# Antibody Fv variants against ribosomal protein uL29

The target is uL29 from Acetobacteraceae, a protein of the large ribosomal subunit. The site covers its N-terminal segment and the adjoining helices and loop, where lysines and glutamates lie among hydrophobic side chains.

Target sequence: MSKIKADTYKIEELRGKSVDELRALLVELKKEQINQRFRLATSQQESTAEIAVVRKAVARIKLLLGEERRKNNSAAPKASAAQS

Starting Fv: VH: QVQLQESGPGLVKPSETLSLTCTVSGFLDSSAQLHWVRQAPGKGLEWLGVIFYSGRAKYNTPFTSRLTISVDTSKNQFSLKLSSVTAADTAVYYCARGYRVALEHWGQGTLVTVSS VL: EIVLTQSPDFQSVTPKEKVTITCRASQSVLKLLHWYQQKPDQSPKLLIKHTSTLLSGIPSRFSGSGSGTDFTLTINSLEAEDAATYYCQQSLSRPLTFGQGTKLEIK

Folding the sequences together gives this model.
């Protein structure tokens, strides 16, 4: 199984990405979460620390995308309970 | 469709500044990224940097002191300037348009030779 | 910086044979791995994005697979026009990096 490195997803690295880069990365991290669940269910996941790295990366990206929406918001506030 | 064309002098003297322009035709929205990639003769591809529609640029680490990438959105032109060149900078220079992290459109490339 | 290592560097191949090219990343790039074809004196051409998505106009004999650190480009029945150098490229992290290339020649 591949090694996922936490430093790649720290907030400073993610802030350097465009909105489109963040959205593309989010898609791939969500796919990785699904694969991690399958590997856990079949006892093939080698490191649980990588699960936390991916979970935190997803949360950080959602935060950053939310910040960009608010910067560009003219009239349509987002409901606070509509996460995920 | 999107087309990219590199232009500039094919010969540059050592220690001088290499200057190239990439002209983009077709639709260019705020999500587009323009990349510069080079290829030394007989060698592989080397990413130099990217410029975003905002005008912000990011550079590959070895080039941060010598490389400037800029944009003139009124002309759909992107520029590359590489200062203090040596023979090691001899390469074909490509501009390429990225969308969602893949480089989907490439220019034809232009050879720049650094020689006395 | 994420290093991509391709294998083999060079392969001489008979038409109609199956060709497999591998790309190994120094850390997980998830599925953010792309494949390019470059014929002599031409610019690179994107074949496959995001590991396995063929671009429009690319023959179905090309396919890609993998995830994380290990990726494969497959040409199921090689054609003469497929003689070229192939590069993998990751887009997870800047700087964007390419593999060193795999040159295919026809026997």
């Amino acid at each position: 199984m591949s090694k996922i490195k936490a430093d790649t997803y720290k907030i400073e690295e993610l802030r350097g990405k465009s909105v489109d880069e963040l959205r593309a990365l989010l898609v791939e991290l969500k796919k990785e979460q699904i694969n991690q669940r399958f590997r856990l269910a079949t006892s093939q996941q080698e490191s649980t620390a990588e699960i936390a790295v991916v979970r935190k990366a997803v949360a950080r990206i959602k935060l950053l995308l939310g910040e960009e929406r608010r910067k560009n918001n003219s009239a349509a506030p987002k409901a606070s309970a509509a996460q995920s | 469709q999107v087309q990219l064309q590199e232009s500039g002098p094919g010969l540059v003297k050592p220690s001088e500044t290499l200057s190239l322009t990439c002209t983009v035709s077709g639709f260019l929205d705020s999500s587009a990224q323009l990349h510069w990639v080079r290829q030394a003769p007989g060698k592989g591809l080397e990413w130099l940097g990217v410029i975003f529609y905002s005008g912000r640029a990011k550079y590959n680490t070895p080039f941060t002191s010598r490389l400037t990438i800029s944009v003139d959105t009124s002309k759909n032109q992107f520029s590359l300037k590489l200062s203090s060149v040596t023979a090691a900078d001899t390469a074909v220079y490509y501009c390429a348009r990225g969308y969602r992290v893949a480089l989907e459109h490439w220019g034809q490339g232009t050879l720049v030779t650094v020689s006395s | 910086e994420i290093v991509l290592t391709q294998s083999p560097d060079f392969q001489s191949v008979t038409p109609k044979e199956k060709v497999t090219i591998t790309c190994r990343a120094s850390q997980s790039v998830l599925k953010l791995l792309h494949w390019y074809q470059q014929k002599p004196d031409q610019s690179p051409k994107l074949l496959i994005k995001h590991t396995s998505t063929l671009l429009s106009g690319i023959p179905s004999r090309f396919s890609g697979s993998g995830s994380g650190t290990d990726f494969t480009l497959t040409i199921n029945s090689l054609e003469a026009e497929d003689a070229a150098t192939y590069y993998c490229q990751q887009s997870l992290s800047r700087p964007l990096t390419f593999g060193q290339g795999t040159k295919l020649e026809i026997k």

All structures and binding outcomes here are computer predictions, not measurements. HC and LC mark the binder's heavy and light chains, each numbered sequentially. Every trial is compared with the template, the best design up to that point.

## Trial 1: aspartate in place of LC Ser28

LC Ser28, in CDR-L1, lies against target Lys3 and Ile4 and shares a backbone hydrogen bond with Lys3. With aspartate, computed binding goes down sharply. No reliable pose emerges to explain why, but a nearby lysine is evidently not enough to favor an acid here.

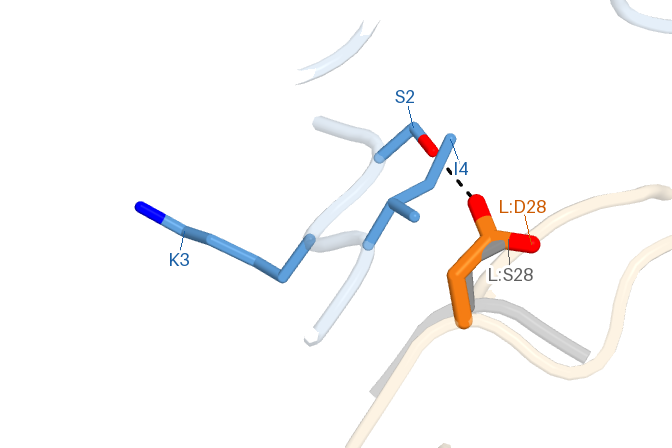
Aspartate in place of LC Ser28 near target Ser2, Lys3 and Ile4, with the old side chain gray, the new one orange and target residues blue. Throughout, dashed lines are the polar contacts of just the one model drawn; some don't hold up in repeat predictions, and the text doesn't count them.

## Trial 2: aspartate in place of LC Gln27

LC Gln27, also in CDR-L1, rests on target Lys5 and hydrogen-bonds to Thr8. The replacement is predicted to weaken binding. The pose is uncertain, though the shorter side chain may fail to reach Thr8.

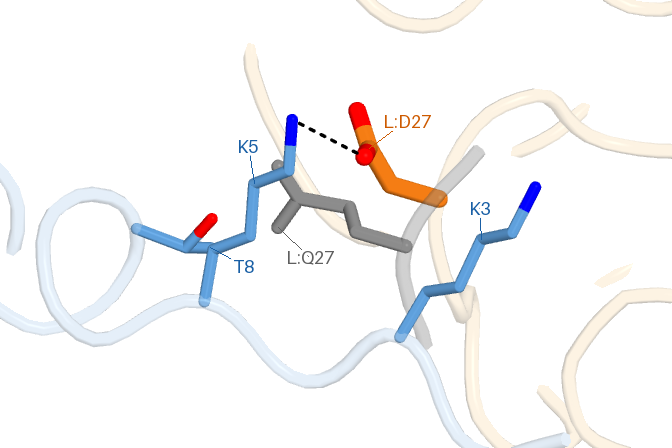
Aspartate in place of LC Gln27, with target Lys3, Lys5 and Thr8.

## Trial 3: tyrosine in place of LC Leu92

In CDR-L3, LC Leu92 packs against target Thr8 and Tyr9, while its backbone hydrogen-bonds to Lys17. Predicted affinity is much lower with tyrosine. The complex cannot be modelled with confidence; the rigid ring may be too large for the space leucine fills.

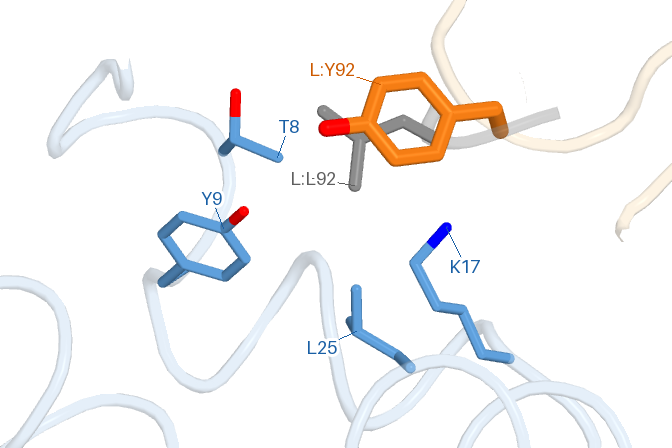
Tyrosine in place of LC Leu92, with target Thr8, Tyr9, Lys17 and Leu25.

## Trial 4: arginine in place of LC Lys31

LC Lys31, in CDR-L1, only grazes target Glu28. Arginine is predicted to strengthen binding greatly, and it enters the template. Its positive charge sits close to the target's own Lys31, normally an unfavorable arrangement, so the contacts do not explain the gain.

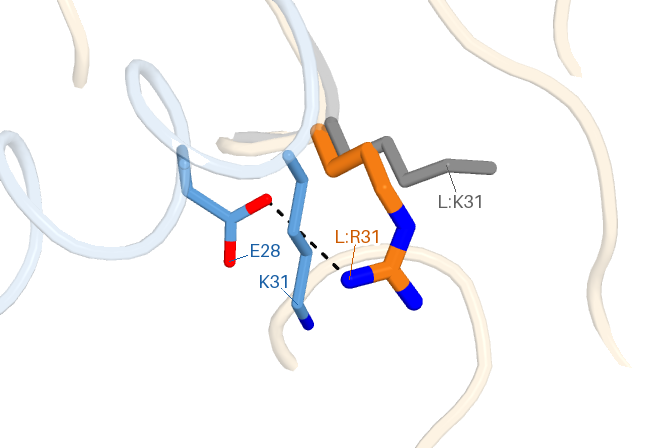
Arginine in place of LC Lys31, with target Glu28 and Lys31.

## Trial 5: glutamine in place of LC Leu92

This replacement puts a polar amide where leucine meets target Thr8 and Tyr9. Computed binding goes down steeply, and no dependable pose results. Together with the tyrosine result, this suggests that the position needs both leucine's shape and its hydrophobicity.

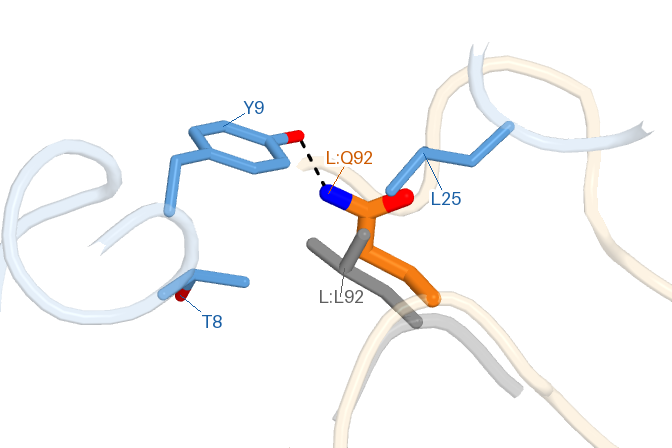
Glutamine in place of LC Leu92, with target Thr8, Tyr9 and Leu25.

## Trial 6: leucine in place of HC Gly98

HC Gly98, in CDR-H3, has no consistent contact with the target. Predicted affinity is higher with leucine, which is carried forward.

The new side chain packs against target Glu21, and neighboring contacts shift. HC Gln33 gains a hydrogen bond to Glu21, HC Phe52 moves from target Ser18 to Gly16, and LC Leu32 reaches target Leu25. Meanwhile, HC Arg100 and Val101 lose their packing against target Ala24 and Glu21, respectively. Leucine probably fills space that glycine leaves empty, though the rearrangement may also contribute.

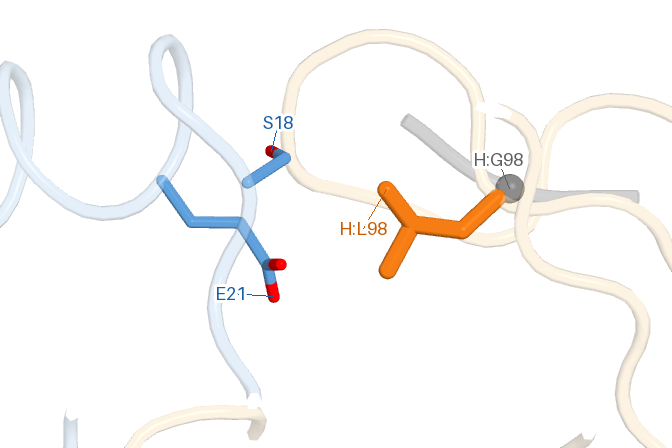
Leucine in place of HC Gly98, with target Ser18 and Glu21 and the old binder laid onto the new pose.

## Trial 7: aspartate in place of LC Gln27

In the template that now carries LC Arg31 and HC Leu98, LC Gln27 still touches target Lys5 and hydrogen-bonds to Thr8. Aspartate leaves computed binding about the same, and glutamine stays.

Aspartate keeps the packing against Lys5 and forms a salt bridge with it. That may offset the loss of the Thr8 bond and of the contact between LC Leu32 and target Leu25. The contrast with trial 2 shows that a replacement's effect can depend on the rest of the binder.

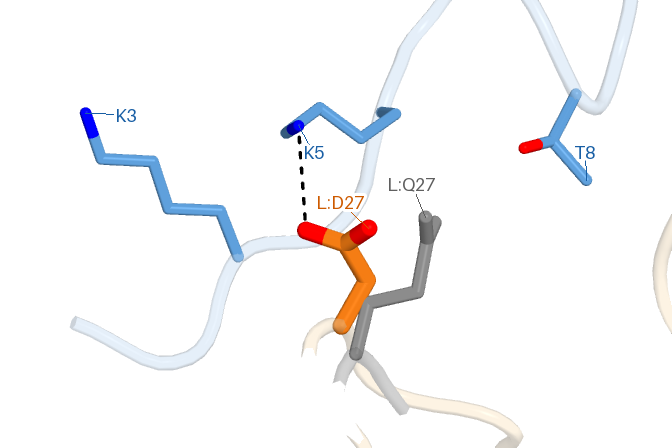
Aspartate in place of LC Gln27, beside target Lys3, Lys5 and Thr8.

## Trial 8: isoleucine in place of LC Val29, phenylalanine in place of LC Leu32

Within CDR-L1, LC Val29 makes no lasting target contact, while LC Leu32 touches target Leu25. Computed binding goes up, and both replacements join the template.

LC Phe32 spreads across target Ala24, Leu25 and Glu28, whereas LC Ile29 still has no regular partner. The backbone of LC Ser91 loses a hydrogen bond to target Lys17, and LC Leu92 loses contact with target Leu25. Broader coverage of the helix by the ring is a plausible reason, as is support of the loop by isoleucine, but neither is tested alone.

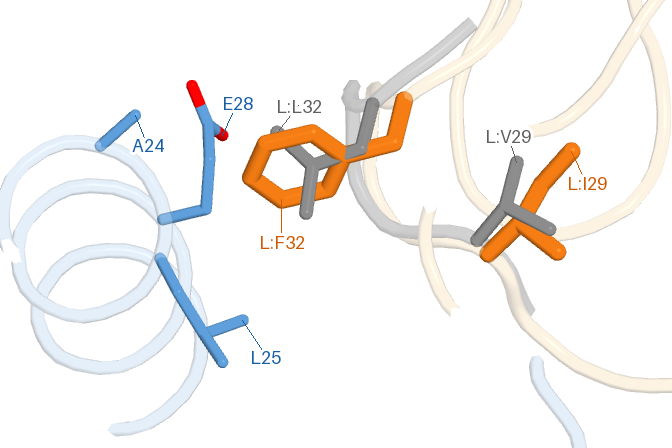
Phenylalanine in place of LC Leu32 and isoleucine in place of LC Val29, with target Ala24, Leu25 and Glu28.

## Trial 9: tryptophan in place of LC Leu30, tyrosine in place of LC Leu92

LC Leu30, in CDR-L1, sits against target Glu28 and Leu29, and LC Leu92 against target Thr8 and Tyr9. The pair is predicted to weaken binding severely. No trustworthy pose is available. Tyrosine alone carries a large penalty in trial 3, so tryptophan's share is unknown.

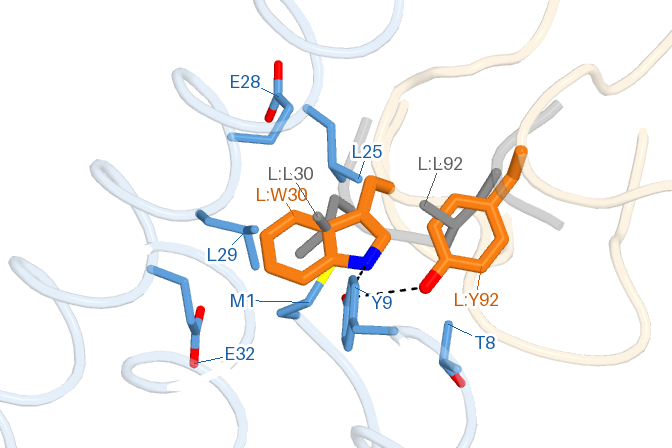
Tryptophan in place of LC Leu30 and tyrosine in place of LC Leu92, with target Met1, Thr8, Tyr9, Leu25, Glu28, Leu29 and Glu32.

## Trial 10: phenylalanine in place of LC Leu30, leucine in place of LC Arg94

LC Leu30 contacts target Glu28 and Leu29, while LC Arg94, in CDR-L3, hydrogen-bonds to the backbone of target Gly16. Predicted affinity is lower for this pair.

Phenylalanine reaches further, adding target Leu25 and Glu32, but LC Leu94 loses the hydrogen bond and merely brushes target Glu13. LC His50 also stops packing against target Glu28. These losses may outweigh the ring's added contact, though the two replacements cannot be judged separately.

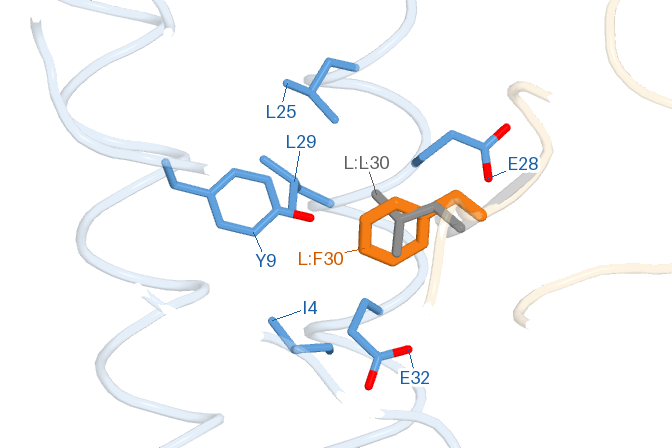
Phenylalanine in place of LC Leu30, with target Ile4, Tyr9, Leu25, Glu28, Leu29 and Glu32.

## Trial 11: arginine in place of LC Leu30

Here a long, charged side chain takes over from the leucine that touches target Glu28 and Leu29. Computed binding goes down by a wide margin. The binder has no convincing placement, but hydrophobic contact at this position probably matters more than pairing with nearby glutamates.

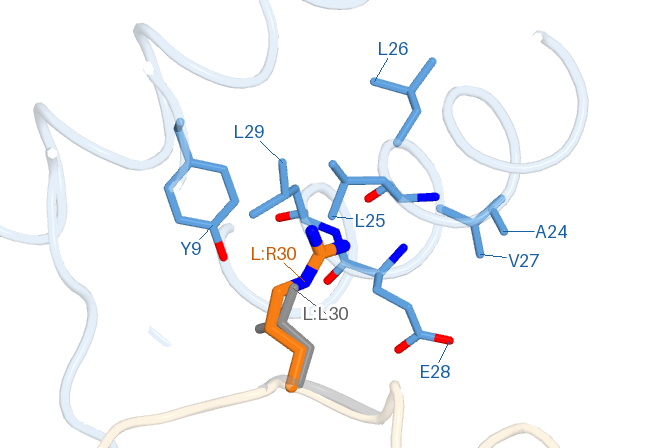
Arginine in place of LC Leu30, laid onto the template's pose, with target Tyr9 and Ala24 through Leu29.

## Trial 12: isoleucine in place of HC Leu98, threonine in place of LC Ser28

HC Leu98 rests on target Glu21. LC Ser28 lies against target Ser2 and Lys3, pairing backbones with the latter. Together, the replacements are predicted to weaken binding.

HC Ile98 only skims Glu21, and LC Thr28 touches the target's N-terminus lightly, without the backbone bond. Other LC contacts with target Thr8, Tyr9 and Glu28 are lost, while the HC gains contacts with target Gly16, Ser18 and Asp20. Both new side chains branch next to the backbone, and either might disturb a close fit.

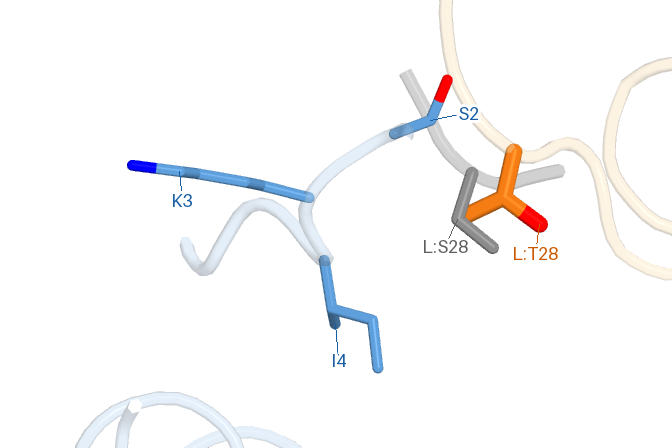
Threonine in place of LC Ser28, with target Ser2, Lys3 and Ile4.

## Trial 13: lysine in place of LC Arg31

LC Arg31 now packs against target Glu28, still near target Lys31. Restoring lysine leaves predicted affinity essentially unchanged, and the template keeps arginine. Lysine also packs against Glu28, so the replacements adopted since trial 4 may have made arginine dispensable.

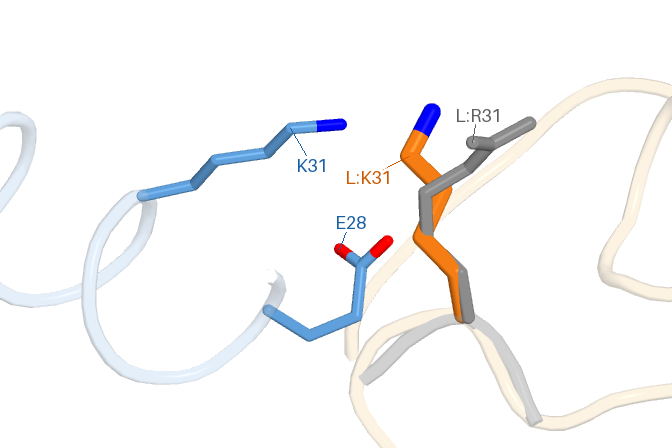
Lysine in place of LC Arg31, with target Glu28 and Lys31.

## Trial 14: aspartate in place of both HC Gln33 and HC Val101

HC Gln33, in CDR-H1, hydrogen-bonds to target Glu21, and HC Val101, in CDR-H3, lightly touches target Asp20, Glu21 and Ala24. With two aspartates, computed binding goes down.

Both carboxylates lie close to Glu21, making repulsion a likely cause. The hydrogen bond and HC Leu98's packing there disappear, as do the contacts of LC His50 with target Glu28.

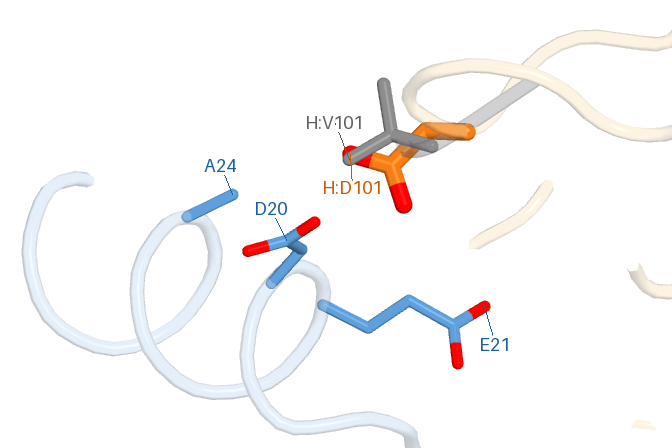
Aspartate in place of HC Val101, with target Asp20, Glu21 and Ala24.

## Trial 15: tyrosine in place of LC Phe32, proline in place of LC Ser93

LC Phe32 covers target Ala24, Leu25 and Glu28, while LC Ser93, in CDR-L3, just reaches target Thr8. Predicted affinity is far lower, and the pose is unresolved. The added hydroxyl may fit poorly against the helix, or proline may distort the loop between LC Leu92 and Arg94.

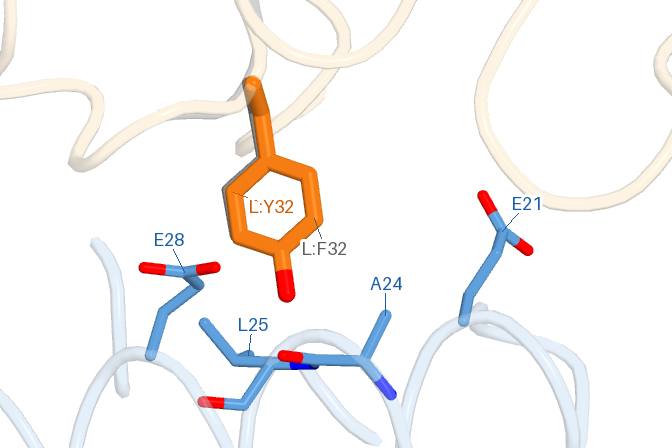
Tyrosine in place of LC Phe32, laid onto the template's pose, with target Glu21, Ala24, Leu25 and Glu28.

## The resulting design and what the target wants

The best design is the variant from trial 8, carrying HC Leu98 and LC Ile29, Arg31 and Phe32. Its predicted affinity is much higher than that of the starting Fv, and its interface is modelled with confidence.

Final Fv: VH: QVQLQESGPGLVKPSETLSLTCTVSGFLDSSAQLHWVRQAPGKGLEWLGVIFYSGRAKYNTPFTSRLTISVDTSKNQFSLKLSSVTAADTAVYYCARLYRVALEHWGQGTLVTVSS VL: EIVLTQSPDFQSVTPKEKVTITCRASQSILRFLHWYQQKPDQSPKLLIKHTSTLLSGIPSRFSGSGSGTDFTLTINSLEAEDAATYYCQQSLSRPLTFGQGTKLEIK

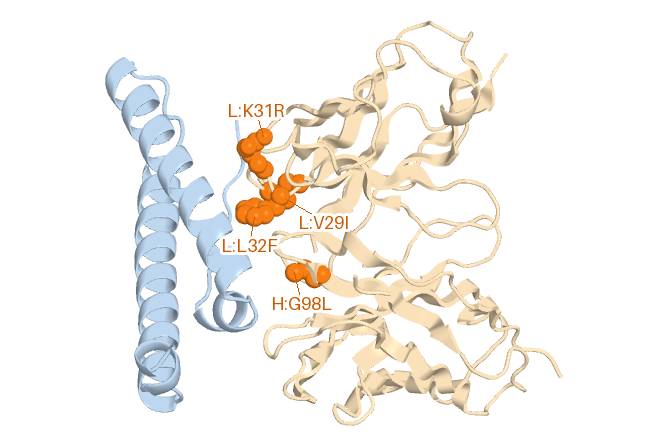
The whole final complex, with the target pale blue, the binder pale orange and side chains that differ from the start as orange spheres.

The predictions favor an interface carried mainly by CDR-L1 and CDR-L3. They prefer leucine at LC 92, against target Thr8 and Tyr9, and at LC 30, against target Glu28 and Leu29. Phenylalanine at LC 32, paired with isoleucine at LC 29, suits the helix around target Leu25, and leucine at HC 98 adds packing against target Glu21.

Around this packing, the favored design keeps a small serine at LC 28 for backbone pairing with target Lys3. It also keeps hydrogen bonds from LC Arg94, HC Gln33 and LC His50 to target Gly16, Glu21 and Glu28, respectively. In the later templates, LC 27 accepts glutamine or aspartate, and LC 31 arginine or lysine.

The predictions argue most clearly against tyrosine or glutamine at LC 92, arginine at LC 30 and aspartate at LC 28. On the evidence of paired replacements only, they also discourage acids facing target Glu21, branching near the backbone at HC 98 and LC 28, LC Phe30 with Leu94, and LC Tyr32 with Pro93.